# An Antibody Fv Against an Smr Domain

Let us begin with the surface our binder covered: a stretch of strand, the face of a neighboring helix and the loops beside them. It belonged to an Smr domain-containing protein from unclassified Flavobacteriales.

This was the target: MTKRFIKKYQPTLELDLHGIQHREVFVLVEDFVLKNQNQLPLKIITGNSEKMKSIVINVLNQHQFNYLNGDYYNRGYIDVLN

And this was the starting Fv: VH: EVQLVQSGAEVKKPGASVKVSCKASGYSFTYYTIHWVRQAPGQGLEWIGGILPLNSLTIYRRKFQGRVTMTADTSTSTVYMELSSLRSEDTAVYYCARMYDGRLPYWGQGTLVTVSS VL: DVQVTQSPSSLSASVGDRVTITCRSSQSLQDDYGVDMLSWYLHKPGKAPQLLIYEASTRASGVPDRFSGSGSGTDFTLTISSLQPEDFATYYCMQSESYLWTFGQGTKVEIK

Predicted complex (target, then binder):
Amino acid sequence: MTKRFIKKYQPTLELDLHGIQHREVFVLVEDFVLKNQNQLPLKIITGNSEKMKSIVINVLNQHQFNYLNGDYYNRGYIDVLN
Amino acid sequence: EVQLVQSGAEVKKPGASVKVSCKASGYSFTYYTIHWVRQAPGQGLEWIGGILPLNSLTIYRRKFQGRVTMTADTSTSTVYMELSSLRSEDTAVYYCARMYDGRLPYWGQGTLVTVSS
Amino acid sequence: DVQVTQSPSSLSASVGDRVTITCRSSQSLQDDYGVDMLSWYLHKPGKAPQLLIYEASTRASGVPDRFSGSGSGTDFTLTISSLQPEDFATYYCMQSESYLWTFGQGTKVEIK
């Protein structure tokens, strides 16, 4: 136990969408982010799929979450922020 | 320390069903798929399918469609694979494995299922 | 379904040998960003499979540097630069680009 440290971060919860068919993704992401919105930041592993990323971003925009979606150097995930 | 602990060996007759369990610990159970892979004697590894515990969403290899059912119990962090209408060629060691971003870094110890007359 | 085929099916080798195993896919395994969704596993009787290489060329944590992966698209190679006694096993490639994952048929590496 780190008695002299103040923990600034909760452990990051991650949802791994690799291999999930695109038609299933909207509902899964919505459930994940709404259920865990008190545990931000969250991570969503999308793989390097532009379509998967766009579905995830659409969910996040609809519920007004901030997020980080990297470029080609962000190797297949989206961080969900406050 | 991700751990996957499987149920013990099973001996079954042709036509019966078998249900193998895989108890997970050390990670957020509901948010990663668990996949099942088997190896029959003298054969290679064969992917059967996978399940996302969050909503029990499954995908099965077509060869097993109609005979395999995967379920998840979030209260016990346990996944089950049931294979019905067993045949002698279903004799194999069955593994559960947790996926991470398109790869399988964590595996259970395996469960021998023997189908014999 | 995506087919992946390994070569050779088996080989005999001595400790210290360089071993090369190939995996060929019926379709490209590159995702939208050009990353190859191919992994390599080591399997010994009575043990669970062990991840060695993912994304064609990245070693998994704790895997010795004598293991290397290469290739792109449809043609992939696993190389063991200097075979050790613990490396006698069966090796599998696996594709995870499609929703229906496929293992190669395996390559058994036996002691000569």
């Amino acid at each position: 136990m780190t008695k002299r440290f103040i923990k600034k971060y909760q452990p990051t919860l991650e949802l791994d969408l690799h291999g999930i068919q695109h038609r299933e993704v909207f509902v899964l992401v919505e459930d994940f982010v709404l259920k865990n919105q008190n545990q931000l930041p969250l991570k969503i592993i999308t793989g390097n799929s532009e379509k998967m990323k766009s579905i995830v971003i659409n969910v996040l925009n609809q519920h007004q979450f901030n997020y980080l979606n990297g470029d080609y150097y962000n190797r297949g995930y989206i961080d969900v922020l406050n | 320390e991700v751990q996957l602990v499987q149920s013990g060996a099973e001996v079954k007759k042709p036509g019966a069903s078998v249900k193998v369990s895989c108890k997970a610990s050390g990670y957020s159970f509901t948010y990663y798929t668990i996949h099942w892979v088997r190896q029959a004697p003298g054969q290679g590894l064969e992917w059967i399918g996978g399940i996302l515990p969050l909503n029990s969403l499954t995908i099965y290899r077509r060869k097993f469609q109609g005979r395999v059912t995967m379920t998840a119990d979030t209260s016990t962090s346990t996944v089950y694979m049931e294979l019905s209408s067993l045949r002698s060629e279903d004799t194999a060691v069955y593994y559960c494995a947790r996926m991470y971003d398109g790869r399988l870094p964590y595996w259970g110890q395996g469960t021998l299922v023997t189908v014999s007359s | 379904d995506v087919q992946v085929t390994q070569s050779p099916s088996s080989l005999s080798a001595s400790v210290g040998d360089r071993v090369t195993i190939t995996c060929r896919s019926s379709q490209s395994l590159q995702d939208d960003y050009g990353v190859d969704m191919l992994s390599w596993y080591l399997h010994k009787p009575g043990k669970a499979p062990q991840l060695l290489i993912y994304e064609a060329s990245t070693r998994a944590s704790g895997v010795p540097d004598r293991f290397s992966g290469s290739g792109s698209g449809t043609d992939f190679t696993l190389t063991i630069s200097s075979l050790q006694p613990e490396d006698f096993a069966t090796y599998y490639c696996m594709q995870s680009e499609s929703y229906l994952w496929t293992f190669g048929q395996g390559t058994k590496v036996e002691i000569k």

Every structure and every effect on binding here was computed, and none was measured. Binder residues are marked heavy or light, and numbered sequentially along each chain instead of by an antibody scheme. Each candidate was compared with the current lead, initially the starting Fv.

## The light-chain loops and the edge of CDR-H1

Our first candidate carried light Y33F, and with that swap it was predicted to bind far less strongly. In CDR-L1, the tyrosine had rested against target N48 and E50. Phenylalanine lacked only the hydroxyl, yet the complex could no longer be placed reliably. The old contacts did not explain so large a drop.

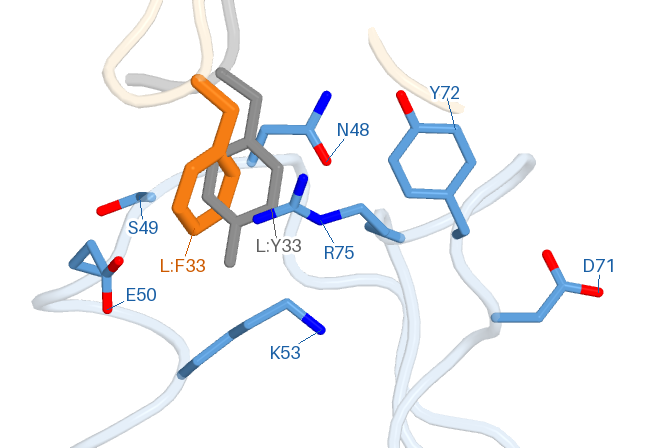
Light Y33F near target N48, E50 and R75, with the old side chain gray, the new one orange and target residues blue. In every panel, a dashed line is a polar contact in that particular model; only those that persist from model to model count as bonds in the text.

For heavy S28N, light S96T and light Y99D together, the model expected binding to fall sharply. Heavy S28 had grazed target L13, while in CDR-L3, light S96 had made a backbone hydrogen bond to target H18 and light Y99 had covered target G19 and Q21. No trustworthy structure emerged, and no single swap could be blamed.

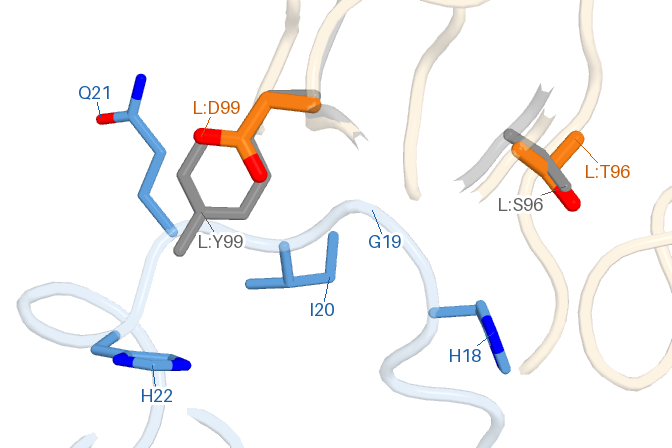
Light Y99D and S96T beside target H18, G19 and Q21.

Once heavy S28N was in the sequence alone, predicted affinity was essentially unchanged. Asparagine brought this CDR-H1 position into fuller contact with target L13, to no evident benefit. That turned suspicion for the previous drop toward the light-chain swaps. The starting Fv remained the current lead.

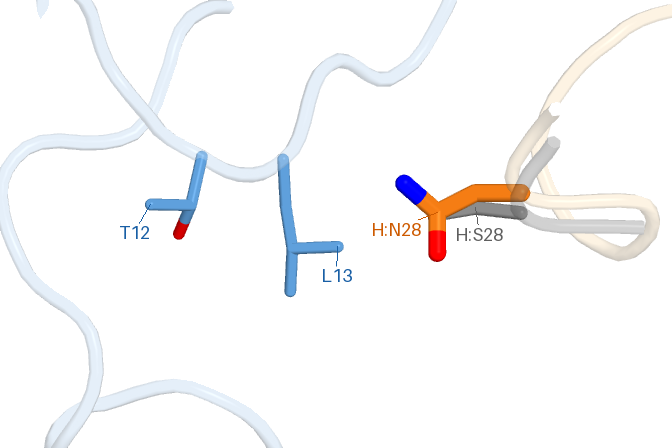
Heavy S28N beside target T12 and L13.

## The heavy-chain loops over strand and helix

Owing to heavy D101A, the modelled complex strengthened. This CDR-H3 aspartate had made a backbone hydrogen bond to target D16 while holding its own negative charge close to that acid. Alanine kept the bond, so relief of repulsion was the likely gain. It apparently outweighed the lost packing against target I45, and that between light M37 and target H18. This candidate became the current lead.

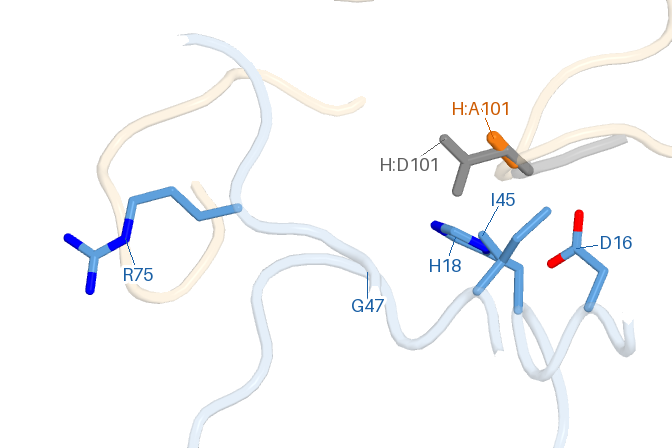
Heavy D101A near target D16, H18 and I45.

The predicted effect of the next swap, heavy N55R, was strongly favorable. In CDR-H2, asparagine had touched only L28 of the target helix. Arginine stretched across target V27 and L28 and formed a salt bridge with target D31, while heavy L54 picked up target L15. Broader coverage of the helix probably helped, perhaps along with the charge pairing. The swap was carried forward.

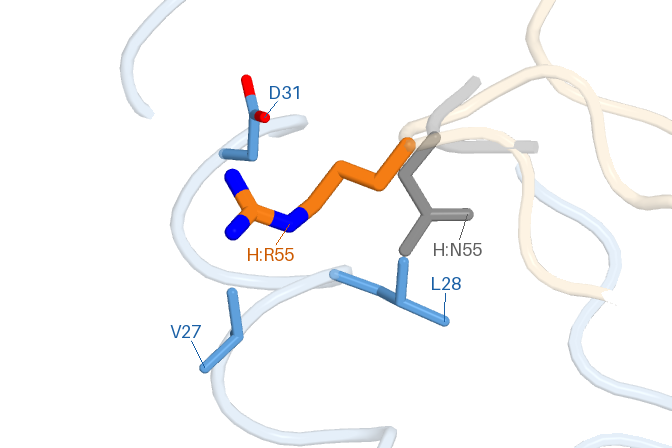
Heavy N55R against target V27, L28 and D31.

## CDR-H1 and CDR-L3

A candidate with heavy S28W, heavy Y31H and light D31Y was built from that lead, and was predicted to be much the weaker binder. Heavy Y31 had lain against target L15 and F32, with a hydrogen bond to target N36 and a backbone pairing with target D16. Light D31 had hydrogen-bonded to target N48, whereas heavy S28 had little contact to lose. Without a dependable structure, the three effects could not be separated.

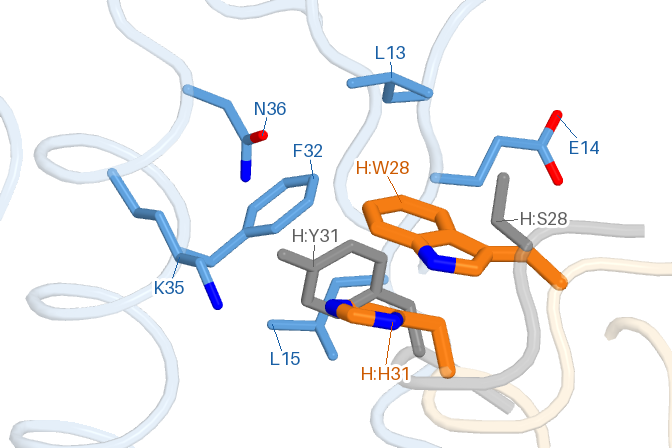
Heavy Y31H and S28W near target L13, L15, F32 and N36.

When the current lead was edited by light Y99F, it was expected to bind about as strongly. Phenylalanine covered target G19 and Q21 just as tyrosine had, suggesting that the hydroxyl added little. The lead kept its tyrosine.

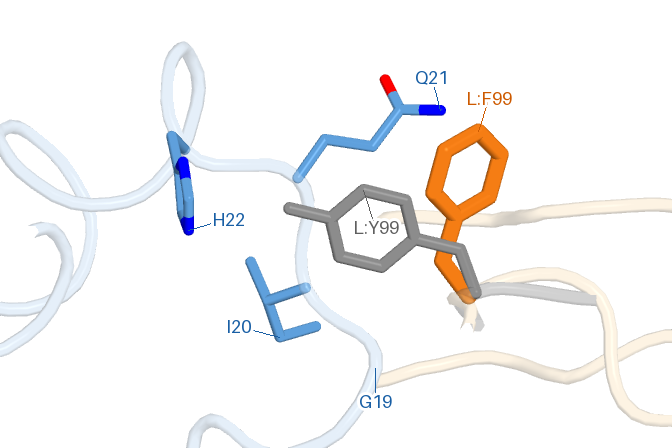
Light Y99F beside target G19 and Q21.

For heavy Y31R, T33V and Y100P, the model expected a steep fall in binding. These swaps removed the ring lying on target L15 and F32, altered a threonine that skimmed target H18 and I20, and replaced the ring on target I45 with proline. Lost aromatic packing or a distorted CDR-H3 could have been responsible, but no reliable binding arrangement was found to tell us.

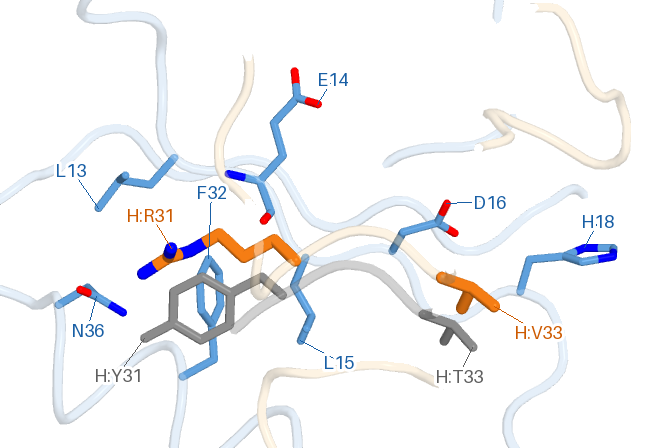
Heavy Y31R and T33V near target L15, D16, H18 and F32.

## CDR-L1 around target N48

Once light D32S was in place, computed affinity was lower. Aspartate had paired backbones with target N48, leaned on target S49 and hydrogen-bonded to the backbone of target E50. Serine managed only a hydrogen bond to the backbone of target N48. It seemed too short to sustain that network, and was not kept.

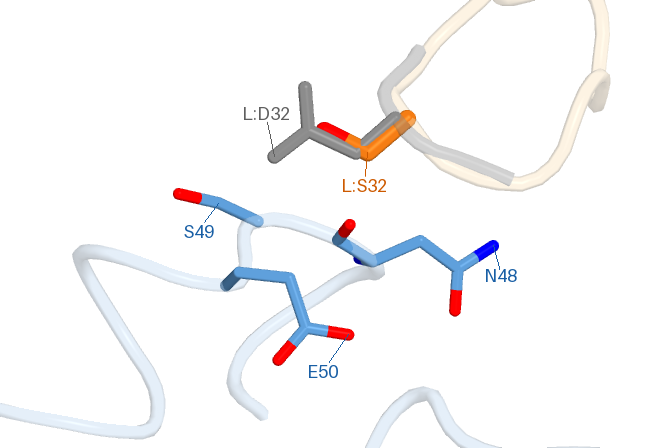
Light D32S beside target N48, S49 and E50.

With light Y33L, the modelled complex stayed about as strong as before. In the current lead, tyrosine touched target N48, E50 and R75 and hydrogen-bonded to that glutamate. Leucine kept target N48 and R75, though light D32 lost its backbone pairing. So neither ring nor hydroxyl looked essential in this background, which left the earlier phenylalanine result unexplained.

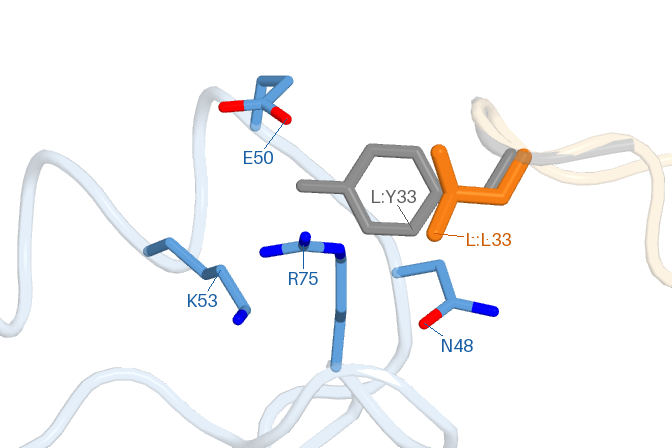
Light Y33L near target N48, E50 and R75.

## CDR-H3 and the surrounding loops

The computed effect of heavy M99N was roughly nil. Methionine had rested on target D16 and H18, whereas asparagine hydrogen-bonded to target D16, and light M37 and S96 regained contact with target H18. It looked like an even trade.

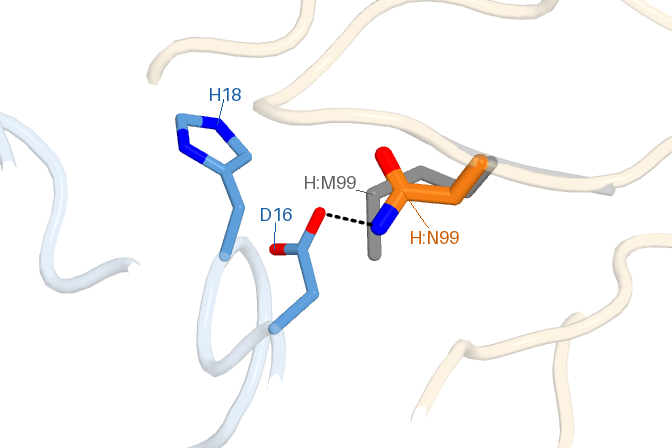
Heavy M99N beside target D16 and H18.

The heavy M99S candidate came from the same lead and was predicted to be neither stronger nor weaker. Serine scarcely reached target D16, so methionine's packing had apparently been worth little. Again the lead stood.

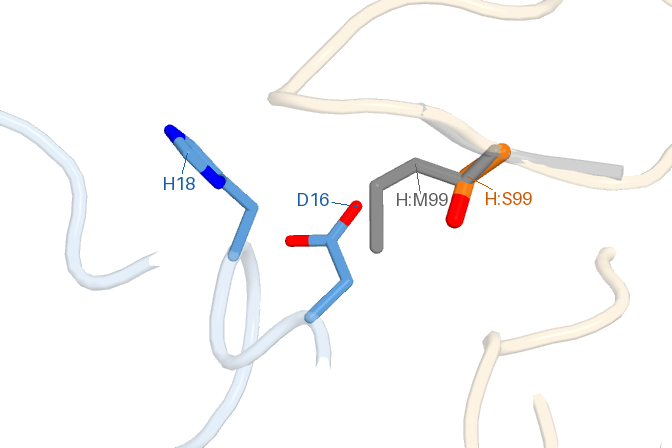
Heavy M99S beside target D16 and H18.

Given heavy L57V, heavy M99N and light Y33W together, the binder was predicted to hold the target more strongly. Heavy V57 kept target E24 and exchanged target I20 for L28, while heavy N99 again hydrogen-bonded to target D16. Light W33 gave up target E50, stayed against target N48 and R75, and hydrogen-bonded to that asparagine's backbone, as light D32 lost its own bond there. Heavy M99N had been neutral alone, but the others were never isolated, so the credit went to the combination. All three entered the current lead.

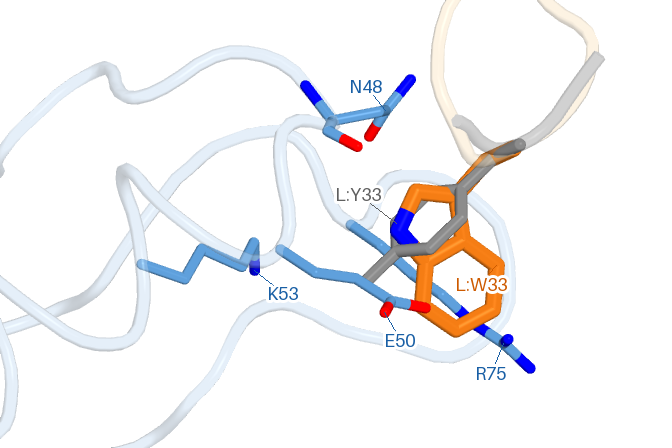
Light Y33W near target N48, E50 and R75.

For heavy R55F, light W33Y and light Y99D, the model expected binding to hold. Heavy F55 lost the salt bridge but still covered target V27, L28 and D31, consistent with reach mattering there. Light Y33 recovered target E50, and light D32 its backbone pairing. Light D99 still touched target Q21, but lost target G19 and the hydrogen bond that tyrosine had by then made to the glutamine. Gains and losses might have cancelled, and none of these swaps was kept.

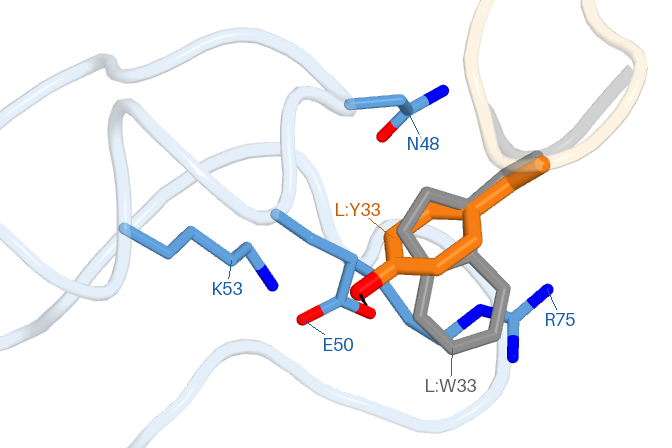
Light W33Y near target N48, E50 and R75.

## CDR-L3 and CDR-H2

Once light E97Y was introduced, expected affinity was about the same. Neither side chain made lasting contact with the target from this CDR-L3 position, which probably explained the indifference.

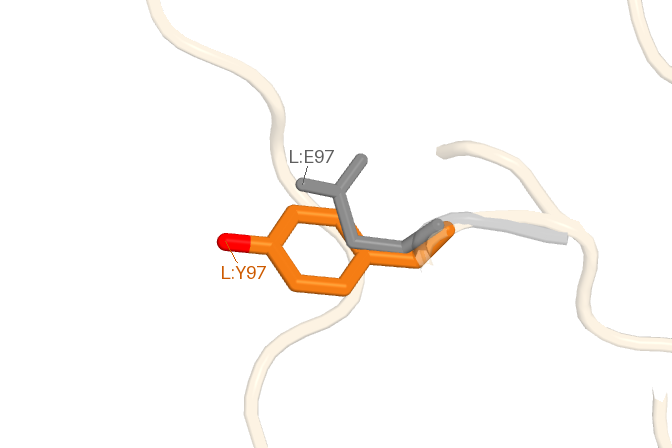
Light E97Y, with no target residue close enough to be drawn.

Owing to heavy L52V, the predicted complex weakened. In CDR-H2, leucine had bridged target I20 and L28, and the shorter valine reached only the former. New contacts from heavy L54 and R55 to target D31 apparently did not repay that hydrophobic loss.

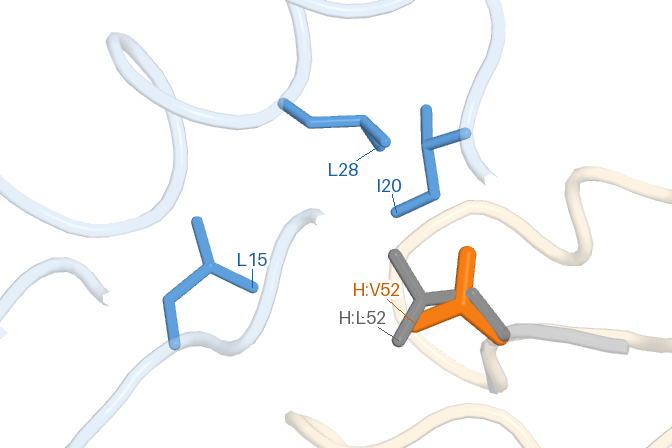
Heavy L52V near target L15, I20 and L28.

The modelled effect of light W101L was negligible. This CDR-L3 tryptophan had touched target G19, while leucine made no persistent contact. Light S96 regained its backbone hydrogen bond to target H18, perhaps in compensation, and the current lead stayed.

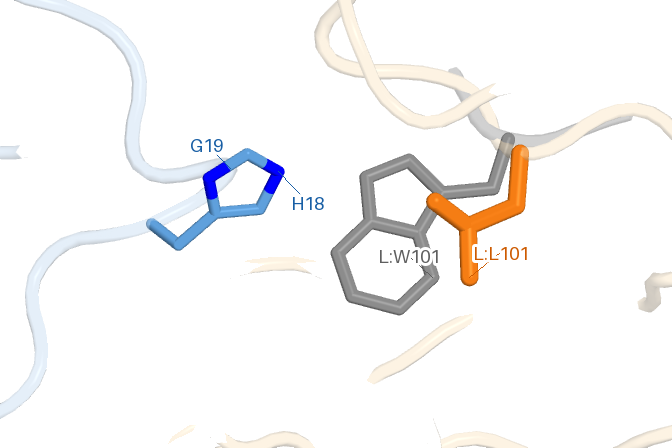
Light W101L near target H18 and G19.

## What this surface wanted

The best design overall carried heavy N55R, L57V, M99N and D101A with light Y33W. Its interface was confidently modelled, and it was predicted to bind far better than the start.

This was its sequence: VH: EVQLVQSGAEVKKPGASVKVSCKASGYSFTYYTIHWVRQAPGQGLEWIGGILPLRSVTIYRRKFQGRVTMTADTSTSTVYMELSSLRSEDTAVYYCARNYAGRLPYWGQGTLVTVSS VL: DVQVTQSPSSLSASVGDRVTITCRSSQSLQDDWGVDMLSWYLHKPGKAPQLLIYEASTRASGVPDRFSGSGSGTDFTLTISSLQPEDFATYYCMQSESYLWTFGQGTKVEIK

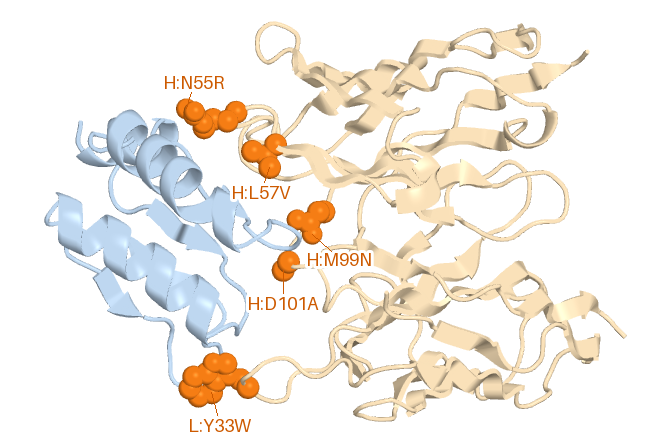
The whole final complex, with the target pale blue, the binder pale orange and side chains that differ from the start as orange spheres.

So what should we take away? Over the target helix, the predictions favored reach: leucine at heavy 52 to span target I20 and L28, and a large side chain at heavy 55, where arginine had the clearest support. Beside target D16, they favored a small, uncharged residue at heavy 101, while heavy 99 accepted methionine, asparagine or serine.

Around target N48, they preferred aspartate to serine at light 32. Light 33 accepted tyrosine or leucine, and tryptophan as part of the favorable trio with heavy V57 and N99. Heavy Y31, heavy Y100, light D31 and light S96 looked worth preserving, though each was changed only within a group. Heavy 28 tolerated asparagine, and light 97 and 101 each tolerated the swap tried.

Finally, the predictions argued against an acid at heavy 101, shorter side chains at heavy 52 or light 32 and, for reasons the contacts never revealed, phenylalanine at light 33.